Target: Bifunctional (P)ppGpp synthase/hydrolase RelA from Cardinium, in a stretch that may be one domain: MCYQYRDIRVVQVKLADRLHNMRTLSARKPADQQRIAKETLTFYIPWGKSHKAPPQWLAEMQRICEGIIVKQL

Starting binder, a nanobody, numbered like the target straight along the chain shown: EVQLQASGGGLVQAGGSLRLSCAASRSLSDFLGMGWYRQAPGKQRELVASIDMYDTTSYPDSVKGRFAISRDNAENTVYLQMNSLKPEDTAVYYCNTLDLKLRKFWGQGTQVTVSS

Backbone model:
């Protein structure tokens, strides 16, 4: 139980840091935007869900990724 | 590679409905996003609907509230439900995908004609 609590805190810190960097993602090269959107959709969002990250963080990450996917479609 | 087969187009009167289908040769879990485009004669292709791997959808104002994109993972198929059709919706409709390697694939077009 104690190590599961610490894992949740580490996950939330990493997700908050990721989300902070994503809020300025439009300033990066398109290839970086695409890579970050892929990583976020395929790893970070599932990882956050399985570790009970705040739903509003995951929703914002997903909205940012949608904007990138729409531009690339 | 990915093969996309679009179908469901046809002739319909204004105010009518059609549902387009886009069958993929691979699991829809292999795609970051899927979309429907249309192209009318003399115009550029325009996106009319998109859906990501989490079912988040997006539409331009010209079709919002009238068009709905959805998917069926069991059938590897993406749909475009088009309601309240207008003559200006007349176009060739194309589906596309963006895969996990960020490659784009396009289906053959299906003609939609809306008569007044």
């Amino acid at each position: 139980m104690c190590y599961q609590y610490r894992d949740i805190r580490v996950v939330q810190v990493k997700l908050a840091d990721r989300l902070h960097n994503m809020r300025t993602l439009s300033a990066r090269k398109p290839a970086d935007q695409q890579r970050i959107a892929k990583e976020t959709l395929t790893f970070y969002i599932p990882w956050g869900k399985s570790h009970k990250a705040p739903p509003q963080w995951l929703a914002e990450m997903q909205r940012i990724c949608e904007g990138i996917i729409v531009k690339q479609l | 590679e990915v093969q996309l087969q679009a179908s469901g187009g046809g002739l319909v009167q204004a105010g009518g409905s059609l549902r387009l289908s886009c069958a993929a040769s691979r699991s829809l879990s292999d795609f970051l996003g899927m979309g429907w485009y249309r192209q009318a004669p003399g115009k550029q292709r325009e996106l009319v609907a998109s859906i990501d791997m989490y079912d988040t959808t997006s539409y331009p104002d010209s079709v919002k509230g009238r068009f709905a994109i959805s998917r069926d993972n069991a059938e590897n198929t993406v749909y475009l439900q088009m309601n309240s059709l207008k003559p200006e919706d007349t176009a060739v409709y194309y589906c596309n995908t963006l895969d996990l390697k960020l490659r784009k694939f396009w289906g053959q077009g299906t003609q939609v004609t809306v008569s007044s």

Nobody has measured any binding here; the structures and the outcomes alike are computed by a structure prediction model.

## Round 1: M53I, Y54L and S58K

Could you say whether M53I, Y54L and S58K, made together in CDR2, are a favourable change for binding the target?

No, unfavourable: predicted binding is far worse, and the starting design stays the current lead. In it, M53 packs against the target's L41 and T42. Y54 covers the target's L41, I45 and Q62 and hydrogen-bonds to the backbone of L41, while S58 sits lightly by E66 and V70. With all three replaced, the model finds no dependable placement for the binder. A lysine near E66 might look attractive on charge, so the contacts alone don't explain the failure, and this round cannot say which replacement is to blame.

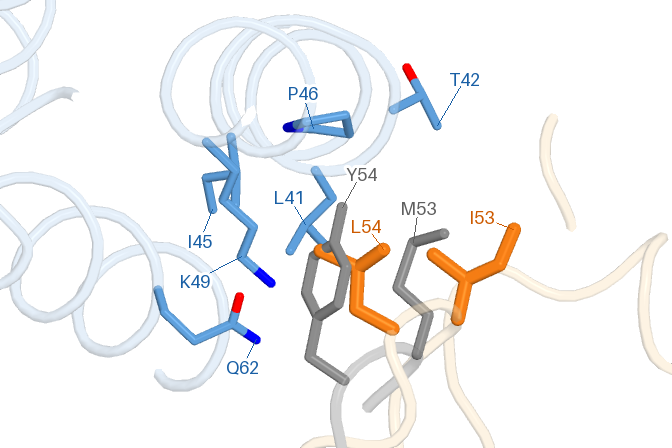
Binder replacements M53I and Y54L beside the target's L41, T42, I45 and Q62, with old side chains gray, new ones orange and target residues blue. Dashes in these pictures mark polar contacts in a single prediction; some don't hold up in repeat predictions, and the text doesn't count them.

## Round 2: L98T

Does L98T, in CDR3, do anything to binding at all?

Yes, it weakens it, and by a large margin in the prediction; the lead is unchanged. L98 lies against the target's I69 and Q72. With threonine there, the modelled complex no longer holds a reliable arrangement. A likely reason is that threonine is smaller and more polar than leucine, so it offers less greasy surface to I69.

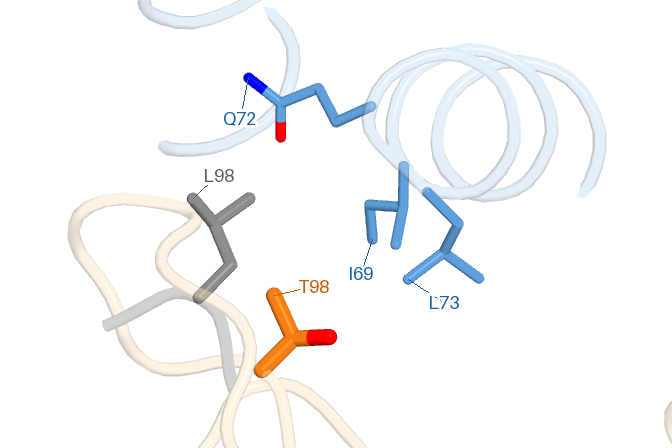
Binder replacement L98T beside the target's I69, Q72 and L73.

## Round 3: M53I and Y54L

Might the variant with M53I and Y54L, leaving S58 as serine, be expected to bind the target more poorly?

No; it is predicted to bind better, and it becomes the current lead. I53 only grazes the target's L41. L54 gives up tyrosine's hydrogen bond and its contact with Q62, but keeps its packing on L41 and I45. Nearby, the binder's D52 now packs on L41, and S58 hydrogen-bonds to E66. Presumably a purely greasy side chain suits L41 and I45, though the two replacements cannot be credited separately. The comparison with Round 1 is cleaner: S58K is the only difference, so lysine at 58 is what spoils that trio.

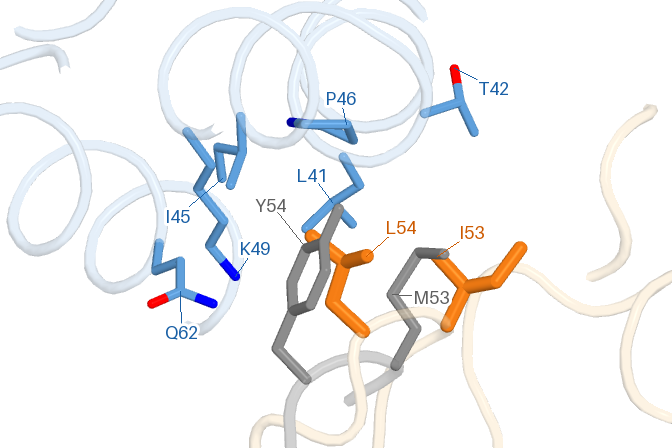
Binder replacements M53I and Y54L beside the target's L41, T42, I45 and Q62.

## Round 4: G35P

Is G35P, in CDR1, a gain or a loss for binding, in your view?

Seemingly a loss, and a large one by prediction; the lead stands. G35 makes only slight contact with the target's L73, so little is at stake in the contact itself. With proline, the predicted complex loses any trustworthy pose. Proline stiffens the backbone where glycine leaves it flexible, so the harm probably comes from within the binder's own loop.

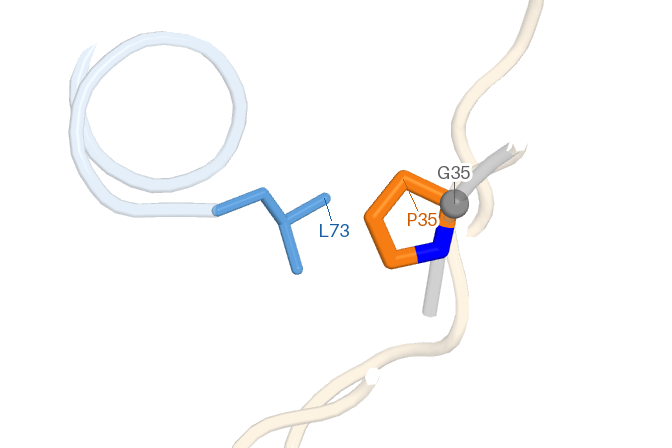
Binder replacement G35P, laid onto the earlier design's pose, beside the target's L73.

## Round 5: D52Y

Does D52Y, in CDR2, leave binding unchanged?

Yes, about unchanged in the prediction, so the lead keeps D52. The contacts do move. D52 packs on the target's L41, whereas Y52 lies against E66, I69 and V70. The binder's L54 picks up Q62 and T56 gains a hydrogen bond to E66, but S58 loses its own bond to E66, and L32 and L47 lose their packing on L41 and V70. The gains and losses appear to cancel.

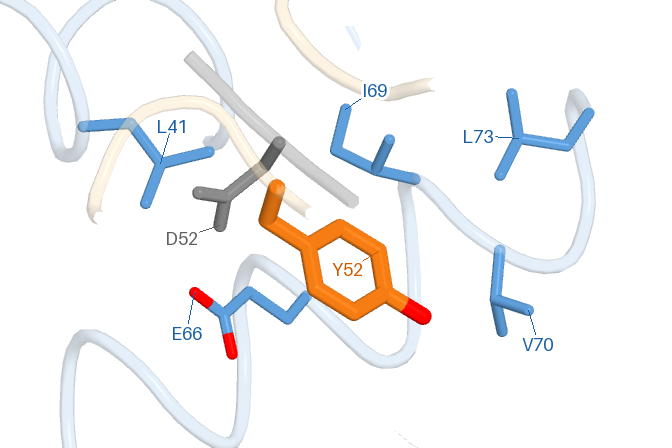
Binder replacement D52Y beside the target's L41, E66, I69 and V70.

## Round 6: S50I, N96L and L102I

Does the set S50I, N96L and L102I favour binding or disfavour it?

It disfavours it: predicted binding is far worse, and the lead stays. S50 in CDR2 sits close to the target's V70 and L73, N96 in CDR3 brushes L73, and L102 in CDR3 packs on Q34. None of these contacts can be read reliably in the variant. Isoleucine is bulkier than serine, so crowding at 50 is one possibility, but the three replacements are not separated.

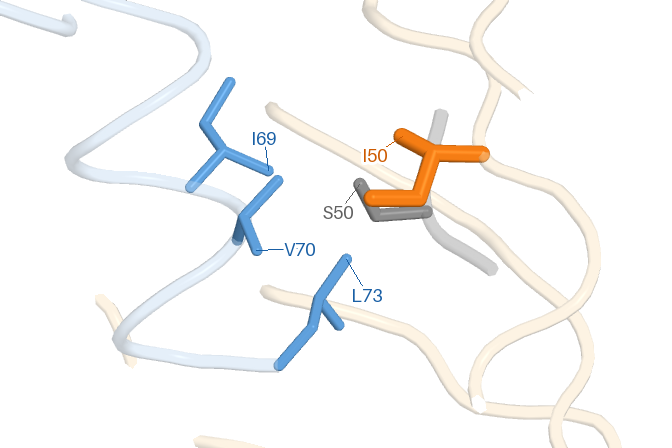
Binder replacement S50I beside the target's I69, V70 and L73.

## Round 7: L32I, T56V and T97D

Are L32I, T56V and T97D together a favourable change for binding the target?

No, unfavourable, with a large predicted drop; the lead is kept. L32 in CDR1 packs on the target's K38, L41 and I69. T56 in CDR2 hydrogen-bonds to Q62 and packs on E66, and T97 in CDR3 barely meets L73. The model is left without a convincing pose. Valine's side chain cannot hydrogen-bond as threonine's does, which may contribute, but the blame cannot be divided.

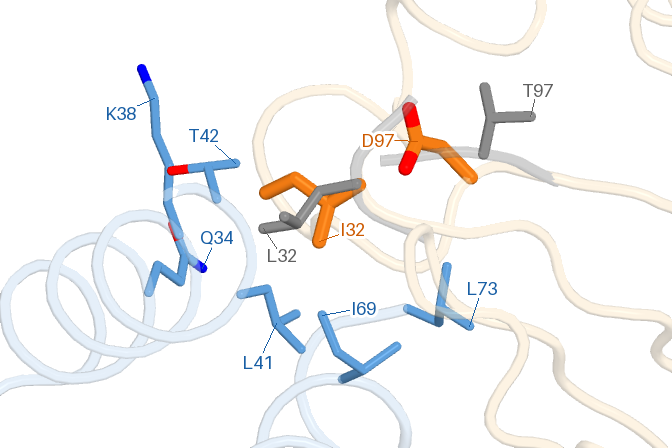
Binder replacements L32I and T97D, laid onto the earlier design's pose, beside the target's K38, L41, I69 and L73.

## Round 8: S58D

Does S58D, in CDR2, do anything to binding?

Yes, it is predicted to weaken it greatly, so S58 remains in the lead. Serine here hydrogen-bonds to the target's E66 and packs on it. D58 loses both contacts and only skims V70, while the binder's D52 leaves L41 and ends up near E66, like charge facing like. Repulsion from E66 is a fair inference for aspartate. It cannot explain the failure of lysine at 58, so a small, neutral side chain looks safest.

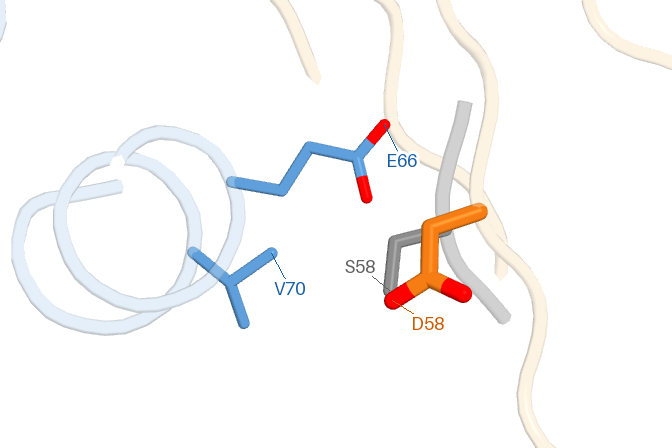
Binder replacement S58D beside the target's E66 and V70.

## Round 9: M34L and I53T

Might the M34L and I53T variant be expected to bind the target more poorly?

Yes, far poorer binding is expected, and the lead does not change. M34 in CDR1 scarcely meets the target's L73, and I53 in CDR2 scarcely meets L41. The variant has no pose the model can vouch for. Such light contacts don't explain so large a fall, and the pair leaves open which replacement matters.

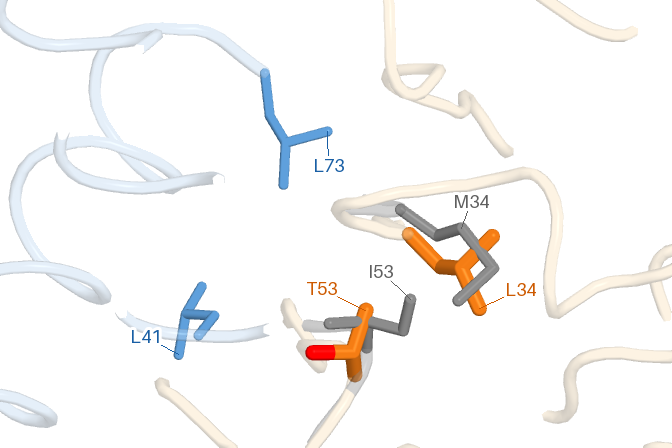
Binder replacements M34L and I53T beside the target's L73 and L41.

## Round 10: L100R

Is L100R, in CDR3, a gain or a loss for binding?

Seemingly a loss: the prediction is plainly worse, and L100 stays. The noted contact at this position is a hydrogen bond from the binder's backbone to the target's K38, and it survives the replacement. What disappears is the packing of the binder's L32 on L41 and I69. How residue 100 disturbs L32 is not evident from the contacts.

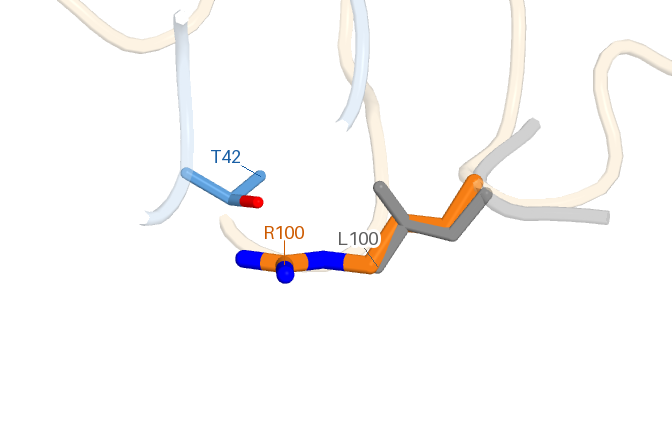
Binder replacement L100R beside the target's T42.

## Round 11: L100F

Does L100F leave binding unchanged?

No, predicted binding goes down, and far down; the lead holds. Phenylalanine is greasy like leucine, but flat, aromatic and larger. With it, even the backbone bond to the target's K38 can no longer be placed with confidence. Greasiness alone is evidently not enough at 100.

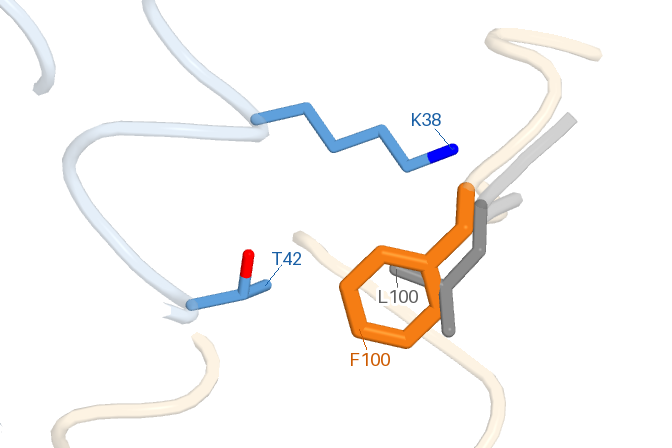
Binder replacement L100F beside the target's K38 and T42.

## Round 12: L100N

Does L100N favour binding or disfavour it?

It disfavours it: the prediction is worse, though not drastically, and leucine is retained. The backbone bond to the target's K38 is again intact, and no contact is listed as lost. The cost therefore lies outside the listed contacts.

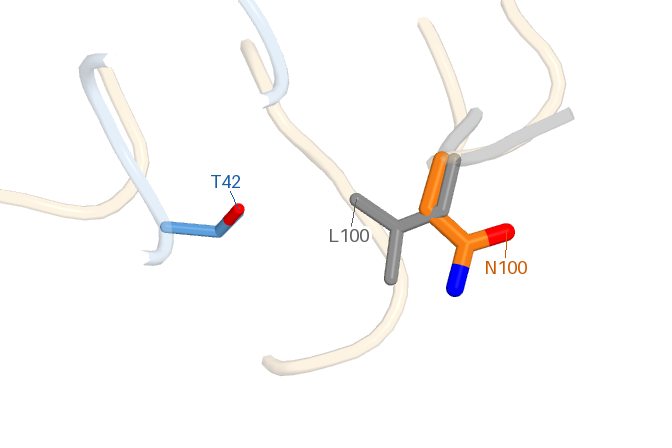
Binder replacement L100N beside the target's T42.

## Round 13: G33A

Could you say whether G33A, in CDR1, is a favourable change for binding the target?

Yes, favourable: binding is predicted to improve, and the variant becomes the current lead. G33 has no side chain and only touches the target's I69 and L73. A33 packs on L73. The added methyl group probably supplies a little greasy contact without crowding.

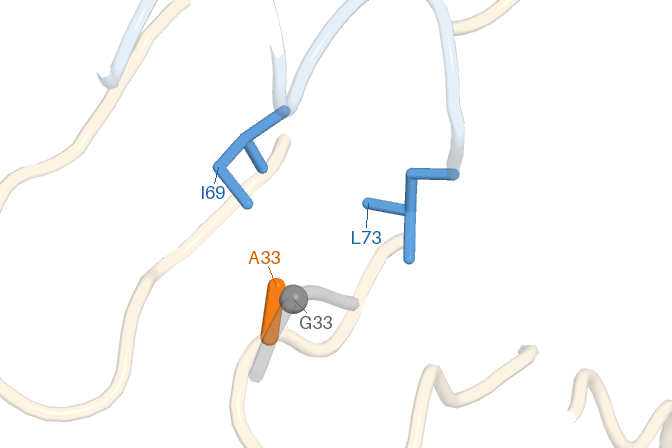
Binder replacement G33A beside the target's I69 and L73.

## Round 14: I53F, L54F and K104N

Do I53F, L54F and K104N together do anything to binding?

Yes, they weaken it severely in the prediction, and the lead is unchanged. I53 lightly meets the target's L41 and T42, L54 packs on L41 and I45, and K104 in CDR3 hydrogen-bonds through its side chain to the backbone of Q72. The variant gives no dependable pose. Asparagine is much shorter than lysine and may not reach Q72, but the two phenylalanines could be equally at fault.

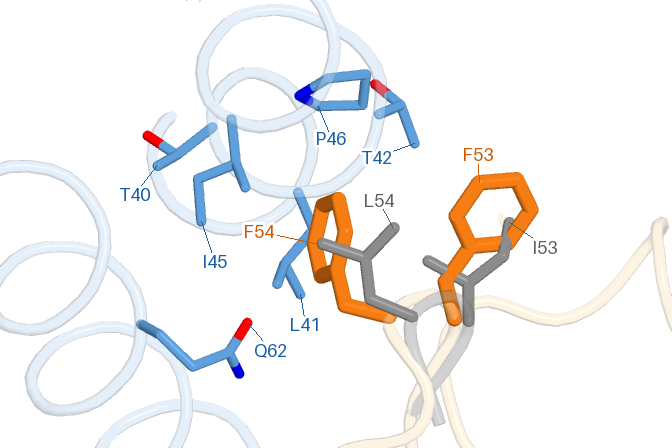
Binder replacements I53F and L54F, laid onto the earlier design's pose, beside the target's L41, T42, I45 and Q62.

## Round 15: L100H

Might the L100H variant be expected to bind the target more poorly?

Yes, much poorer binding is expected, and the lead keeps L100. Histidine retains the backbone bond to the target's K38 and even adds packing on that residue. An extra contact is thus no guarantee of a better prediction, and the contacts don't explain the loss.

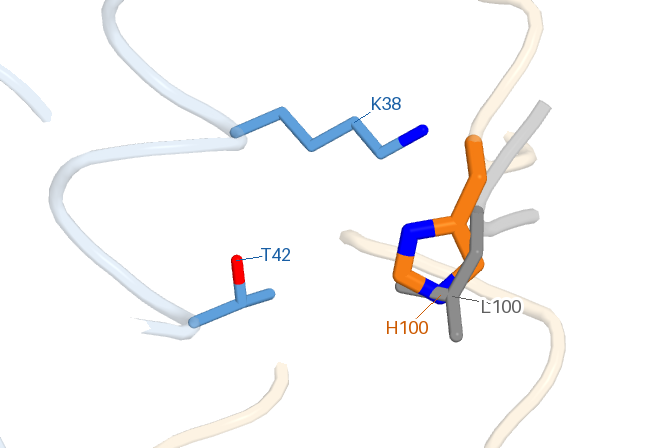
Binder replacement L100H beside the target's K38 and T42.

## Round 16: D52M, D55G and K104R

Is the variant with D52M, D55G and K104R a gain or a loss for binding?

Seemingly a gain: predicted binding is better, and this is now the current lead. D52 packs on the target's L41 and hydrogen-bonds to Q62; M52 instead packs on E66, I69 and V70. Residue 55 has no steady target contact before or after, and R104 keeps the side-chain bond to the backbone of Q72. Methionine's greasy side chain plausibly suits I69 and V70, but Y52 reached the same trio without a net gain, so the credit stays shared.

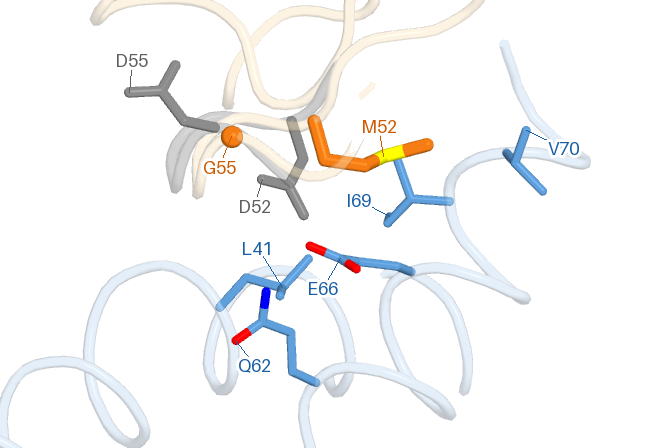
Binder replacements D52M and D55G beside the target's L41, Q62, E66, I69 and V70.

## Round 17: I53Y

Does I53Y, in CDR2, leave binding unchanged?

Yes, about unchanged by prediction, so I53 stays. Isoleucine only grazes the target's L41 and T42, while Y53 packs on T42. That added contact seems to bring no net benefit, which suggests position 53 lies at the edge of what matters.

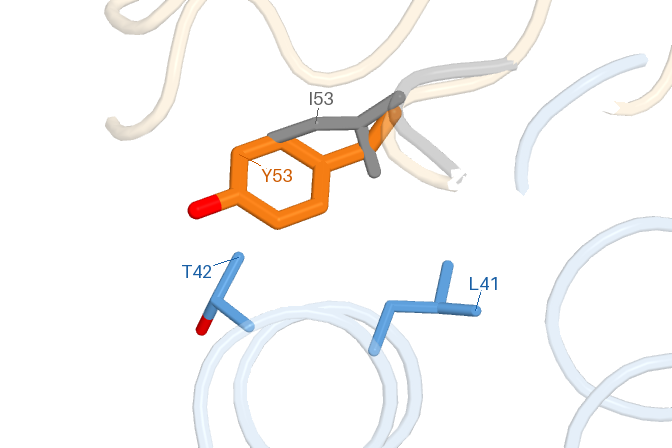
Binder replacement I53Y beside the target's L41 and T42.

## Round 18: S50D and L54I

Does the pair S50D and L54I favour binding or disfavour it?

It disfavours it, with a far worse prediction, and the lead stands. S50 sits lightly by the target's V70 and L73, and L54 packs on L41, I45 and Q62. No reliable pose remains. Aspartate, like the isoleucine of Round 6, is larger than serine, so 50 may have little room. Isoleucine's different branching at 54 could matter too.

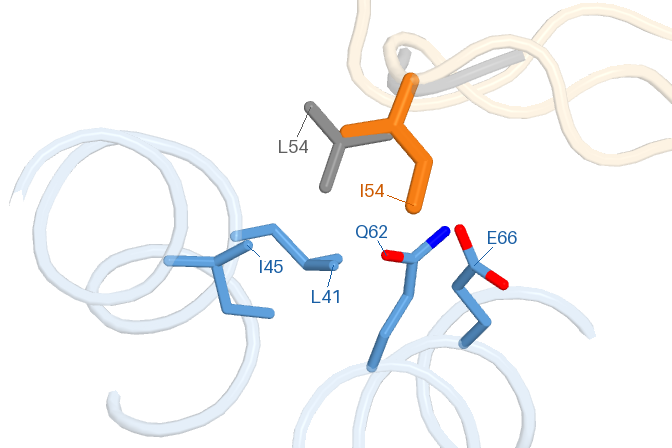
Binder replacement L54I, laid onto the earlier design's pose, beside the target's L41, I45, Q62 and E66.

## The resulting design

The best design is the lead from Round 16, carrying G33A, D52M, M53I, Y54L, D55G and K104R, and it is predicted to bind far better than the start: EVQLQASGGGLVQAGGSLRLSCAASRSLSDFLAMGWYRQAPGKQRELVASIMILGTTSYPDSVKGRFAISRDNAENTVYLQMNSLKPEDTAVYYCNTLDLKLRRFWGQGTQVTVSS

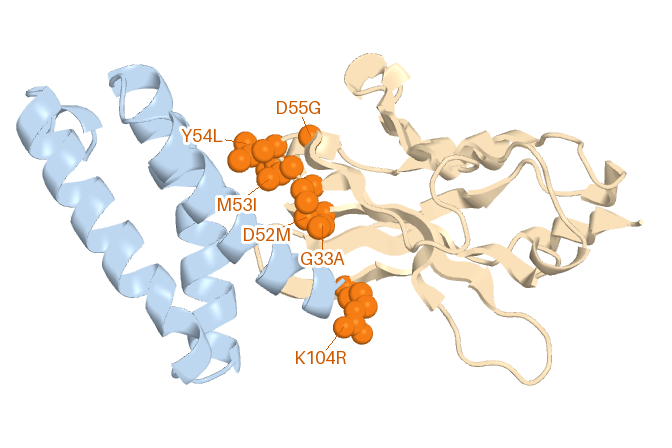
The whole final complex, target pale blue and binder pale orange, with the side chains that differ from the start as orange spheres.

## What this target wants from a binder

The predictions favor greasy side chains against the target's helices. Leucine at 98 rests on I69 and Q72, and threonine fails there. Leucine at 54 covers L41, I45 and Q62, and L32 meets K38 and I69; replacements at both were tested only in company. Position 52 accepts methionine or tyrosine against E66, I69 and V70, with methionine's benefit seen only in combination.

Around the target's L73, small is good at 33, where alanine improves on glycine. Proline at 35 is best avoided. Keep S58 small and uncharged beside E66, since both lysine and aspartate do harm. T56, which bonds to Q62 and E66, is worth keeping, though its role was never isolated. At 104, a long, positively charged side chain can reach the backbone of Q72; lysine and arginine both do.

Leave L100 alone: arginine, asparagine, phenylalanine and histidine all lose, for reasons the contacts don't show. Position 53 is more forgiving, at least between isoleucine and tyrosine. Above all, judge a replacement by the whole predicted interface, because a new contact does not always mean better predicted binding.